# Redesigning a nanobody against Facklamia holo-[acyl-carrier-protein] synthase

Target sequence: MEIGIDIVEIDRIAKALDRHKAFPNKILSDQELRVFDKYPFQRQLIYLAGRFSAKEAYAKAIGKGIGRLRFTDLTILNDPMGRPKLVEGPIVEAVKISISHSHAYATAMVVIDCEQEIIDQAYLKFINQS

Starting nanobody (VHH): DVQLVESGGGLVQPGGSLRLSCAASGRDVSDGPMGWFRQAPGKEREFVVAIGILDDTKDAVSLEGRFTISRDNAKNTVYLQINSLRPEDTAVYYCASSESTFFIGIDNEESMDYWGQGTLVTVSS

Folding the sequences together gives this model.
């Protein structure tokens, strides 16, 4: 079992978005962009901060061998209950995600509930195929 | 279309300082992570310092904080400030850019999509 946690200042996300209008395209997959585009701005900002922190947390949980993995390789969509679920990535099954925010911060935790050998094999398969 | 061009290398004395520049074209230096790597004669290329998409930075612990990265968006240029130069800092220094990599992976060569040709820094002994 591996775990990753990340926290990000929402103001840093806002500054990055203000500096570069294509910033969401760097962070969000196509499926996530379709969701993002429908939100009003404040919700867009929180969505982007949440997904950014969740994807950083996922990368931390994978740990070793992150080289070719990109933000846009990961897709996190909400299930009908509003819970974030990883639907695209090197390993998707056994991944659990929680995202929270305040006015100032977004944070996320990722648990990959399987053996490290399985995580390593899934990651190696991913980078060798892409 | 994306090009990174390093400059500012040369011969320097031990204990001195040097600032390298990396001019970008075909993309903005704020579009993604930027990093500096170096390769000493007979050695593998190694991570020096990088700046992430949110302007957070990471440096190689072995370099003891002597190396600092910054971005100048107006000049579309990334800088490497090298202080307290030592003979073992003699290397070719490379600028690199990534489309979008995680901060935790920012020190990995495989995360970088574009590379400059390098600039030589020689520290006299």
């Amino acid at each position: 079992m591996e775990i990753g946690i990340d926290i990000v200042e929402i103001d840093r996300i806002a500054k990055a978005l203000d500096r570069h209008k294509a910033f969401p395209n760097k962070i969000l997959s196509d499926q996530e962009l379709r969701v993002f585009d429908k939100y009003p701005f404040q919700r867009q900002l929180i969505y982007l901060a949440g997904r950014f922190s969740a994807k950083e947390a996922y990368a931390k949980a994978i740990g070793k061998g992150i080289g070719r993995l990109r933000f846009t390789d990961l897709t996190i969509l909400n299930d009908p209950m509003g819970r974030p679920k990883l639907v695209e990535g090197p390993i998707v099954e056994a991944v659990k995600i929680s995202i929270s925010h305040s006015h100032a911060y977004a944070t996320a935790m990722v648990v990959i509930d399987c053996e490290q050998e399985i995580i390593d094999q899934a990651y190696l398969k991913f980078i060798n195929q892409s | 279309d994306v090009q990174l061009v390093e400059s500012g290398g040369g011969l320097v004395q031990p204990g001195g300082s040097l600032r390298l520049s990396c001019a970008a074209s075909g993309r903005d230096v704020s579009d993604g992570p930027m990093g500096w790597f170096r390769q000493a004669p007979g050695k593998e290329r190694e991570f020096v310092v990088a700046i992430g998409i949110l302007d957070d930075t990471k440096d190689a612990v072995s370099l003891e904080g002597r190396f600092t990265i910054s971005r100048d968006n107006a000049k579309n240029t990334v800088y490497l400030q090298i202080n307290s130069l030592r003979p073992e800092d003699t290397a070719v220094y490379y600028c690199a850019s990534s489309e979008s990599t995680f901060f935790i992976g920012i020190d990995n060569e495989e995360s970088m999509d574009y590379w400059g040709q390098g600039t030589l820094v020689t520290v006299s002994s």

The site on the target, holo-[acyl-carrier-protein] synthase from Facklamia, has two neighboring parts. One is a hydrophobic patch around Phe23, Ile27 and Phe52, edged by Arg12, Arg19, His20 and Lys26. The other is a pocket between the helix carrying Lys55, Glu56 and Ala59 and the Gly65–Arg70 loop, with Phe71 alongside. The binder starts with Ile53 and Leu54 of CDR2 on the patch and Phe102 of CDR3 in the pocket.

Numbering is sequential along each chain. None of these binders has been made or assayed, so all structures and binding effects are predictions.

## Trial 1

Predicted binding strength for the Asn108Pro/Ser111Ala variant is far lower than for the starting design. In CDR3, Ala111 lacks the hydrogen bond that serine makes to the backbone of target Gly67, and binder Ile104 loses its packing against target Ala59 and Lys60. Position 108 has no steady contact either way, though proline may distort the loop. Either replacement could be responsible, and both are dropped.

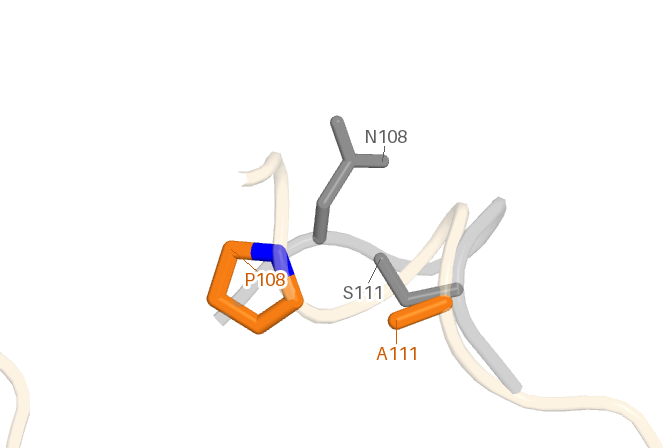
Ser111Ala and Asn108Pro with the old binder laid onto the new pose, old side chains gray and new ones orange; target residues, blue in close-ups, are too distant to appear here. Each close-up shows one of several predicted models, with close polar atoms joined by dashes; some don't hold up in repeat predictions, and the text doesn't count them.

## Trial 2

Carrying Leu54Ile, the binder is predicted to bind much like the starting design. Isoleucine still rests against target Arg12, Phe23 and Phe52, but gives up the Ile13 contact and the backbone hydrogen bond to Arg12. A new salt bridge from binder Glu99 to target Arg70 may offset this. Leu54 stays.

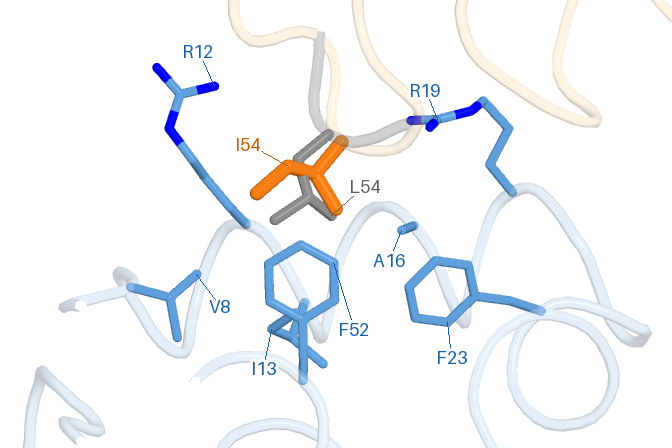
Leu54Ile among target residues including Arg12, Ile13, Phe23 and Phe52.

## Trial 3

After Asp31Glu/Ser100Gly/Asp113Thr, the computed affinity is about the same. In CDR1, the longer Glu31 reaches target His20 and forms a salt bridge with Lys26. In CDR3, Gly100 loses the hydrogen bond to the target Lys26 backbone, and Thr113 trades a salt bridge with target Arg70 for a hydrogen bond. Gains and losses plausibly cancel, and nothing is kept.

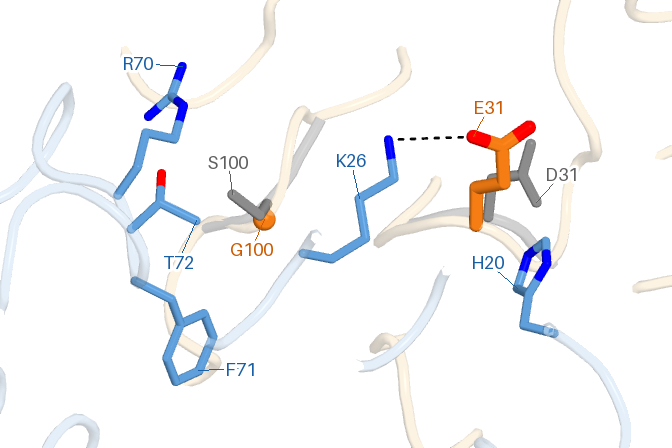
Ser100Gly and Asp31Glu with target His20, Lys26, Arg70, Phe71 and Thr72.

## Trial 4

Modelled binding strength for the Ser100Trp/Ile104Ala variant is higher than for the starting design. Trp100 exchanges serine's hydrogen bond for broad packing against target His20, Phe23 and Lys26. Ala104, though smaller than isoleucine, still touches target Ala59 and Lys60, and its backbone now bonds to Glu56. Binder Thr101 also gains a hydrogen bond to the target Leu69 backbone. The credit cannot be divided, and both replacements enter the best design so far.

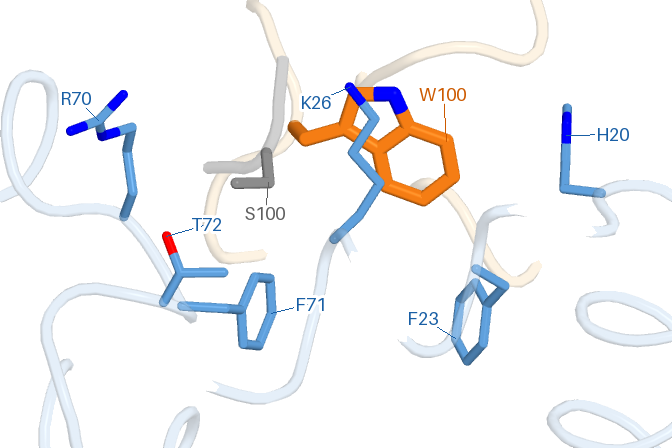
Ser100Trp with target residues including His20, Phe23 and Lys26.

## Trial 5

With Phe102Leu, the binder is expected to bind worse than the best design so far. Leucine occupies the same pocket but no longer reaches target Ile66 or Leu74. The loosening seems to spread along CDR3: Trp100 loses target His20, Thr101 its bond to target Leu69, and Ala104 its contact with target Lys60. Phe102 is retained.

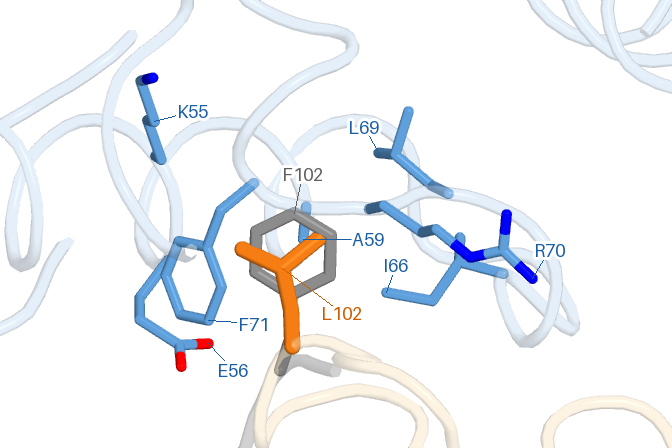
Phe102Leu with target residues including Lys55, Glu56, Ile66 and Phe71.

## Trial 6

After Trp100Arg/Phe102Trp/Asn108Ile, predicted affinity is far lower. Arg100 leaves the hydrophobic patch and bonds to the backbone of target Gly67 and Arg68, which puts its positive charge near that of Arg68. Trp102 keeps the pocket contacts, and Ile108 has no steady partner. The pose shifts, and the backbone of binder Phe103 loses its bond to target Glu56. Repulsion and crowding may both contribute, and the set is discarded.

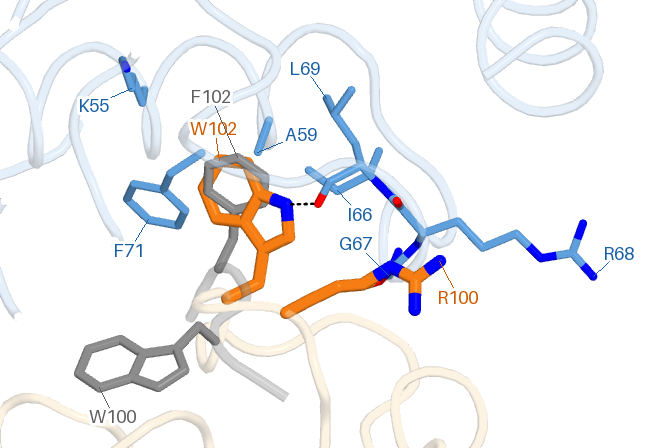
Phe102Trp and Trp100Arg with target residues including Ile66, Gly67, Arg68 and Phe71.

## Trial 7

Computed binding strength for the Trp100Ser/Ile106Val/Asn108Asp variant is roughly level with the best design so far. Ser100 gives up tryptophan's packing but pairs its backbone with that of target Phe71. Asp108 adds hydrogen bonds to the backbone of target Ile66 and Gly67, while binder position 106 remains without steady contact. Either the new bonds compensate, or tryptophan contributes less than its size suggests. The design is left unchanged.

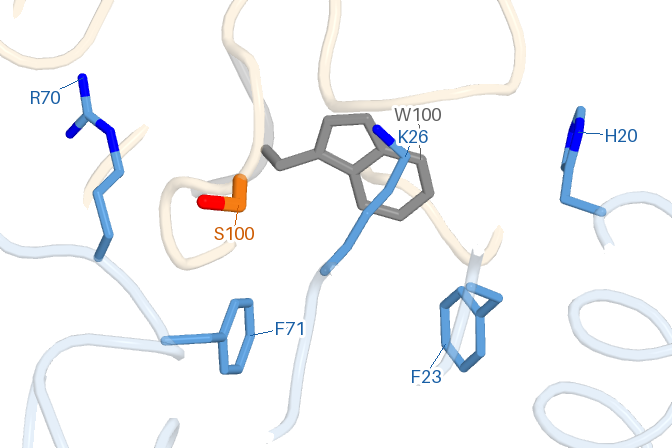
Trp100Ser with target His20, Phe23, Lys26, Arg70 and Phe71.

## Trial 8

Carrying Thr101Val/Phe102Trp, the binder is predicted to bind far worse than the best design so far. Valine lacks threonine's hydroxyl and loses the bond to the target Leu69 backbone, settling instead against Lys26, Ile27 and Phe71. Binder Trp102 takes over that bond but loses target Leu74, and binder Trp100 moves off the patch toward target Gly67 and Arg70. This rearrangement of CDR3 may be the cost. Neither replacement is kept.

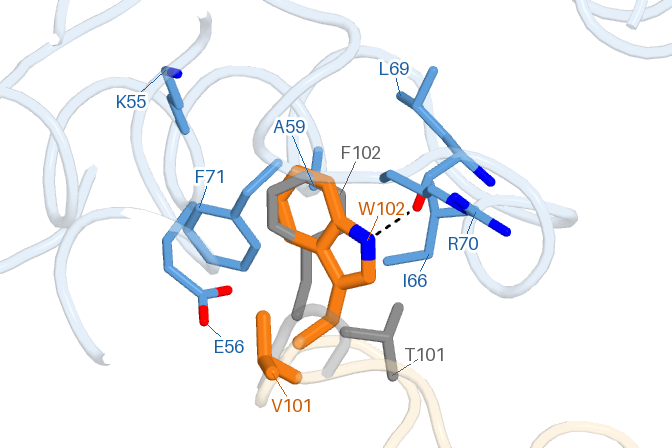
Phe102Trp and Thr101Val with target residues including Glu56, Leu69, Arg70 and Phe71.

## Trial 9

After Ala104Leu, the modelled affinity is lower. Leucine reaches target Ile66 and keeps Lys60, but loses Ala59 and the backbone hydrogen bond to Glu56. Binder Trp100 also slips off target His20 and Phe23. The original isoleucine lacks the Glu56 bond too, which suggests that a small side chain lets the backbone approach the helix. Ala104 stays.

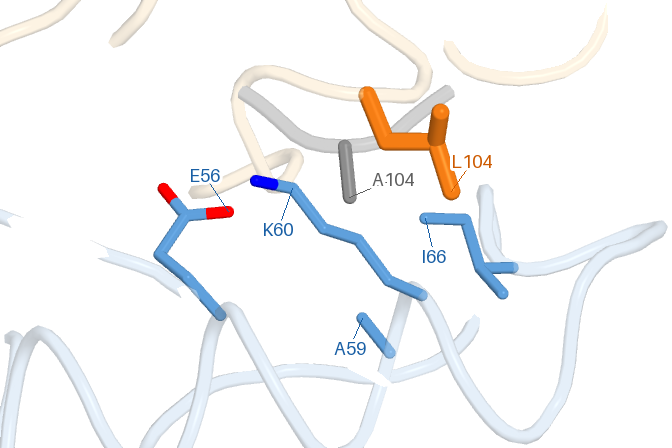
Ala104Leu with target Glu56, Ala59, Lys60 and Ile66.

## Trial 10

Predicted binding strength for the Phe102Trp/Gly105Val variant falls far below the best design so far. Trp102 picks up target Tyr58 and loses Glu56. Val105 makes no steady contact, where glycine grazes target Ile66. The pose shifts, and binder Leu54 comes away from target Arg12. Every variant with Trp102 has fared badly, hinting that the indole is too bulky, but each carries other replacements; here, lost glycine flexibility could also matter. Both are dropped.

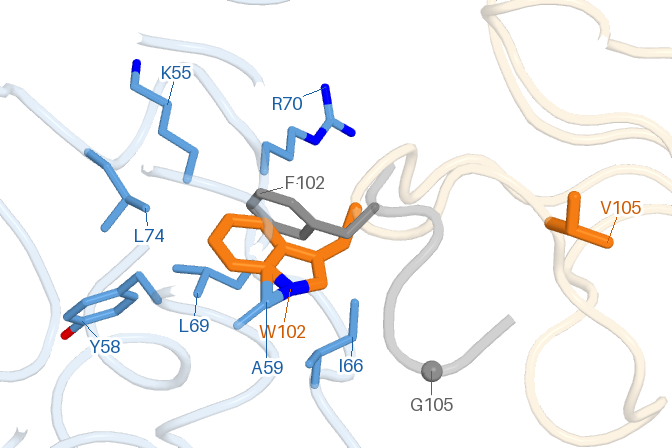
Phe102Trp and Gly105Val with target residues including Tyr58, Ala59, Ile66 and Leu74.

## Trial 11

Carrying Ile53Phe/Asp56Tyr/Trp100Asn, the binder is computed to bind better than the best design so far. Where Ile53 packs only against target Phe52, Phe53 also covers Phe23, Lys26, Ile27 and Phe71, partly taking over the surface that tryptophan vacates. Asn100 hydrogen-bonds to the backbone of target Lys26 and Phe71. Tyr56 lies against target Arg12, which aspartate only brushes, and bonds to the Glu9 backbone. The replacements may work cooperatively, and all three are carried forward.

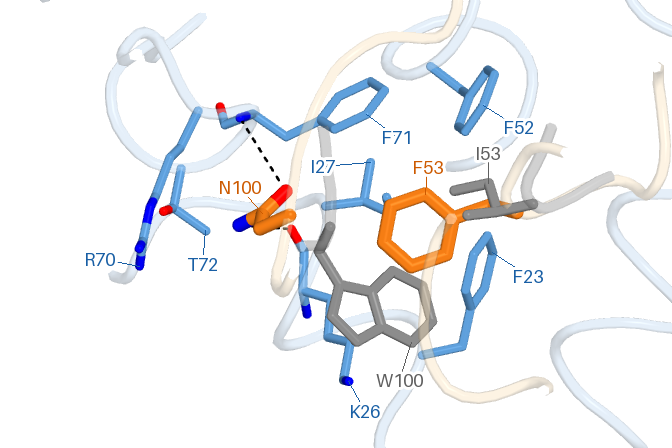
Ile53Phe and Trp100Asn with target residues including Phe23, Lys26, Ile27, Phe52 and Phe71.

## Trial 12

After Tyr56Gln/Phe102Asp, the expected affinity is far lower. Asp102 puts a negative charge into a largely nonpolar pocket beside target Glu56, which probably brings both repulsion and a desolvation cost. Binder Gln56 loses tyrosine's hold on target Glu9 and Arg12. The pose moves, with binder Phe53 leaving target Ile27 and Phe71. The pair is rejected.

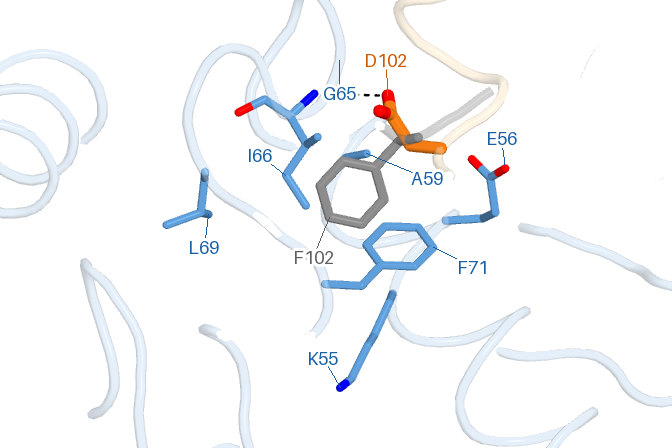
Phe102Asp with target residues including Glu56, Ala59, Ile66 and Phe71.

## Trial 13

Modelled binding strength for the Asn100Ile/Glu110Lys variant is lower than for the best design so far. Ile100 touches target Lys26 and Arg70 but makes none of asparagine's hydrogen bonds, and binder Phe53 again loses target Ile27 and Phe71. Lys110 loses glutamate's contact with target Gly67, perhaps because a positive charge suits that arginine-bearing loop poorly. Neither is adopted.

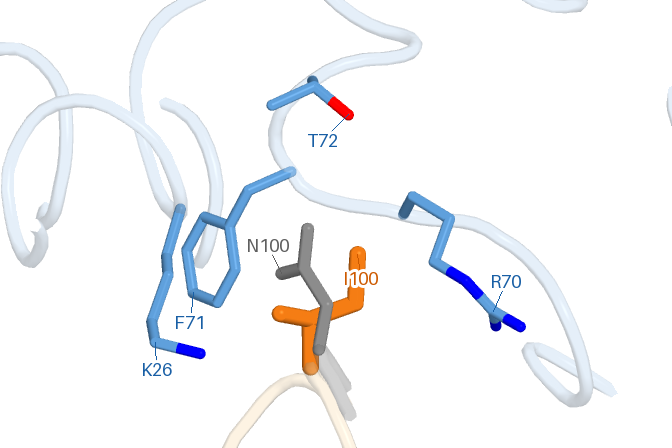
Asn100Ile with target Lys26, Arg70, Phe71 and Thr72.

## Trial 14

With Asp55Glu, the binder is predicted to bind about as well as the best design so far. In CDR2, aspartate only skims target Arg12, whereas the longer glutamate forms a salt bridge with Arg19. An ion pair at the rim may gain little over contact with water. Asp55 remains.

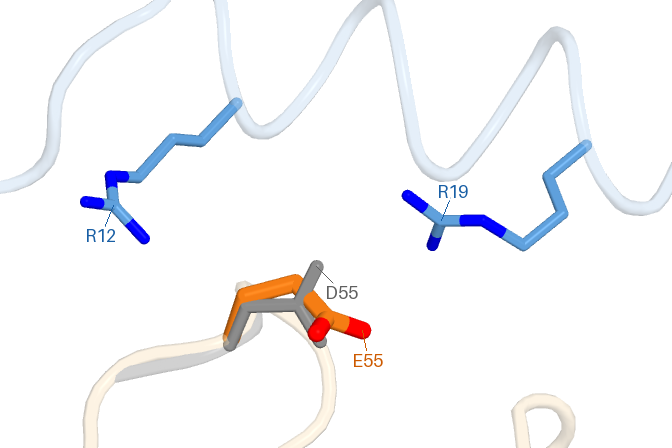
Asp55Glu with target Arg12 and Arg19.

## Trial 15

After Asn100Gly/Phe102Ser, computed affinity drops sharply. Ser102 hydrogen-bonds to target Glu56 and touches Phe71, but leaves most of the pocket unfilled. Gly100 bonds to the backbone of target Gly67 in place of Lys26 and Phe71, and binder Ala104 loses its bond to target Glu56. The new polar contacts apparently cannot make up for these losses, and both replacements are discarded.

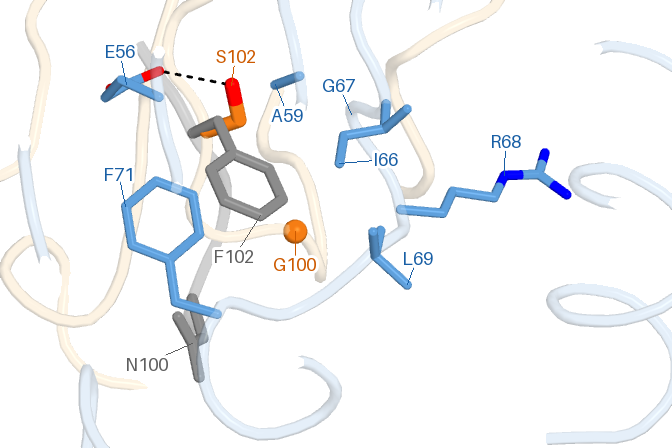
Phe102Ser and Asn100Gly with target residues including Glu56, Gly67, Leu69 and Phe71.

## Trial 16

Predicted binding strength for the Phe53Ile/Tyr56Asn/Asn100Ser variant is far lower than for the best design so far. Ile53 keeps only target Phe23 and Phe52, and Asn56 scarcely reaches target Arg12. Ser100 turns to the backbone of target Gly67 and Leu69. The pose shifts, and binder Asp113 loses its salt bridge with target Arg70. This supports the combination from trial 11, which stays, without showing which member matters most.

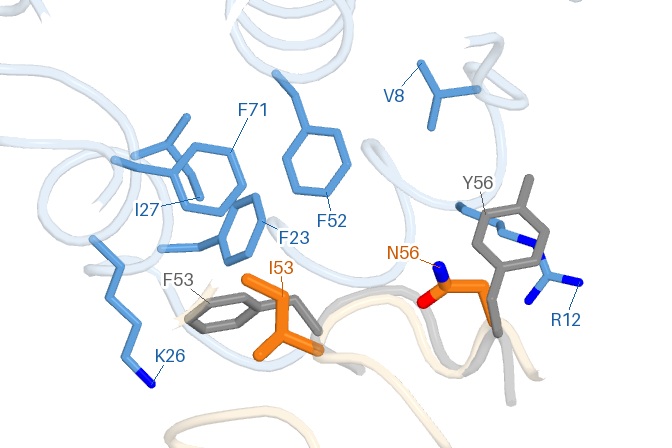
Phe53Ile and Tyr56Asn with target residues including Arg12, Phe23, Ile27, Phe52 and Phe71.

## Trial 17

Carrying Asn100Leu, the binder is expected to bind worse than the best design so far. Leucine is close to asparagine in size, but merely leans on target Lys26, without the hydrogen bonds to the Lys26 and Phe71 backbone. As in trial 13, binder Phe53 loses target Ile27 and Phe71. Asn100 therefore seems to help seat that ring, and it is retained.

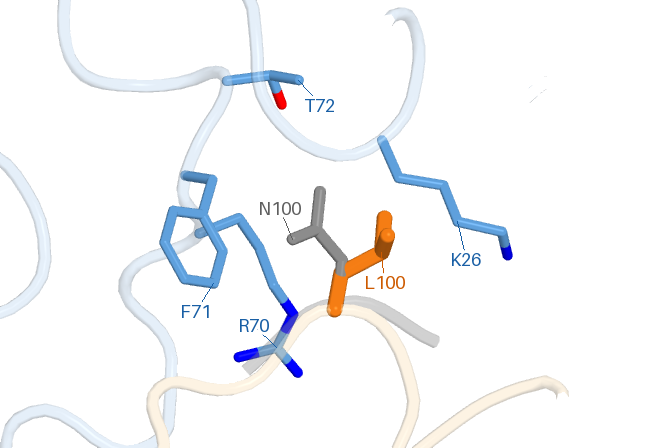
Asn100Leu with target Lys26, Arg70, Phe71 and Thr72.

## Trial 18

After Phe102Leu, the predicted affinity is higher. Leucine keeps target Lys55, Glu56, Leu69, Arg70 and Phe71 while losing Ala59 and Leu74. Binder Glu110 gains packing against target Arg68 and a backbone hydrogen bond to Arg70.

The same replacement is unfavorable in trial 5, before binder positions 53, 56 and 100 take their present residues. By now Phe102 has no contact with target Ile66 to lose, and a smaller side chain may let CDR3 settle against the target loop, though the contacts explain the reversal only in part. Leu102 is kept.

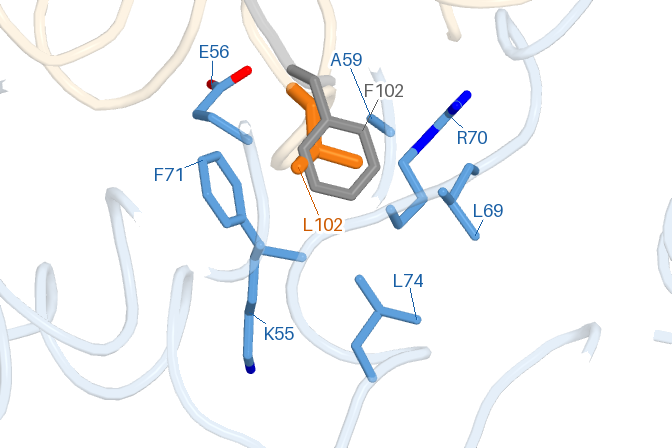
Phe102Leu with target residues including Lys55, Glu56, Leu69, Arg70 and Phe71.

## The resulting design

The best design overall carries Ile53Phe/Asp56Tyr/Ser100Asn/Phe102Leu/Ile104Ala. It is predicted to bind far better than the start, and its interface is modelled with confidence.

Final sequence: DVQLVESGGGLVQPGGSLRLSCAASGRDVSDGPMGWFRQAPGKEREFVVAIGFLDYTKDAVSLEGRFTISRDNAKNTVYLQINSLRPEDTAVYYCASSENTLFAGIDNEESMDYWGQGTLVTVSS

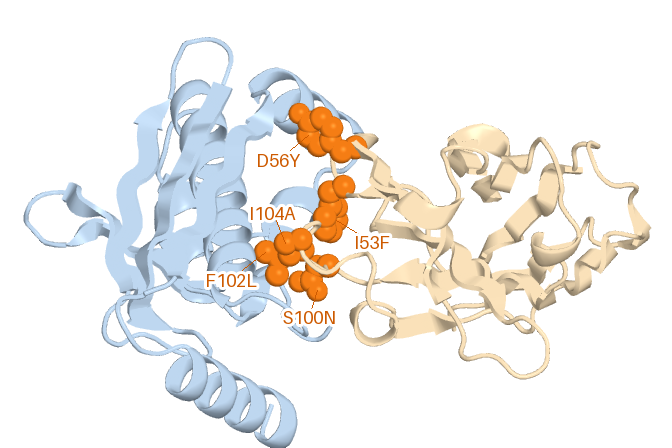
The whole final complex, with the target pale blue, the binder pale orange and the side chains that differ from the start as orange spheres.

## What this target wants from a binder

On the hydrophobic patch, the predictions favor an aromatic ring at binder position 53, with leucine or isoleucine at 54 and tyrosine at 56 against target Arg12. Alongside Phe53, position 100 does best as asparagine, which bonds to the target backbone where leucine does not. The gain from Phe53, Tyr56 and Asn100 is a joint result.

In the pocket, the predictions favor a hydrophobic residue at binder position 102. The choice between leucine and phenylalanine depends on the surrounding design, so a rejected replacement can deserve another try once its neighbors change. Position 104 does better small, with its backbone bonded to target Glu56. Around the basic rim, binder Asp55, Glu99, Glu110 and Asp113 form salt bridges in the final model, although gaining such a bridge does not necessarily raise predicted affinity.

The predictions disfavor the combinations that put tryptophan, aspartate or serine at binder position 102, or positive charge at 100 or 110, as well as Asn108Pro/Ser111Ala. None of those replacements is tested alone, so they are cautions rather than rules.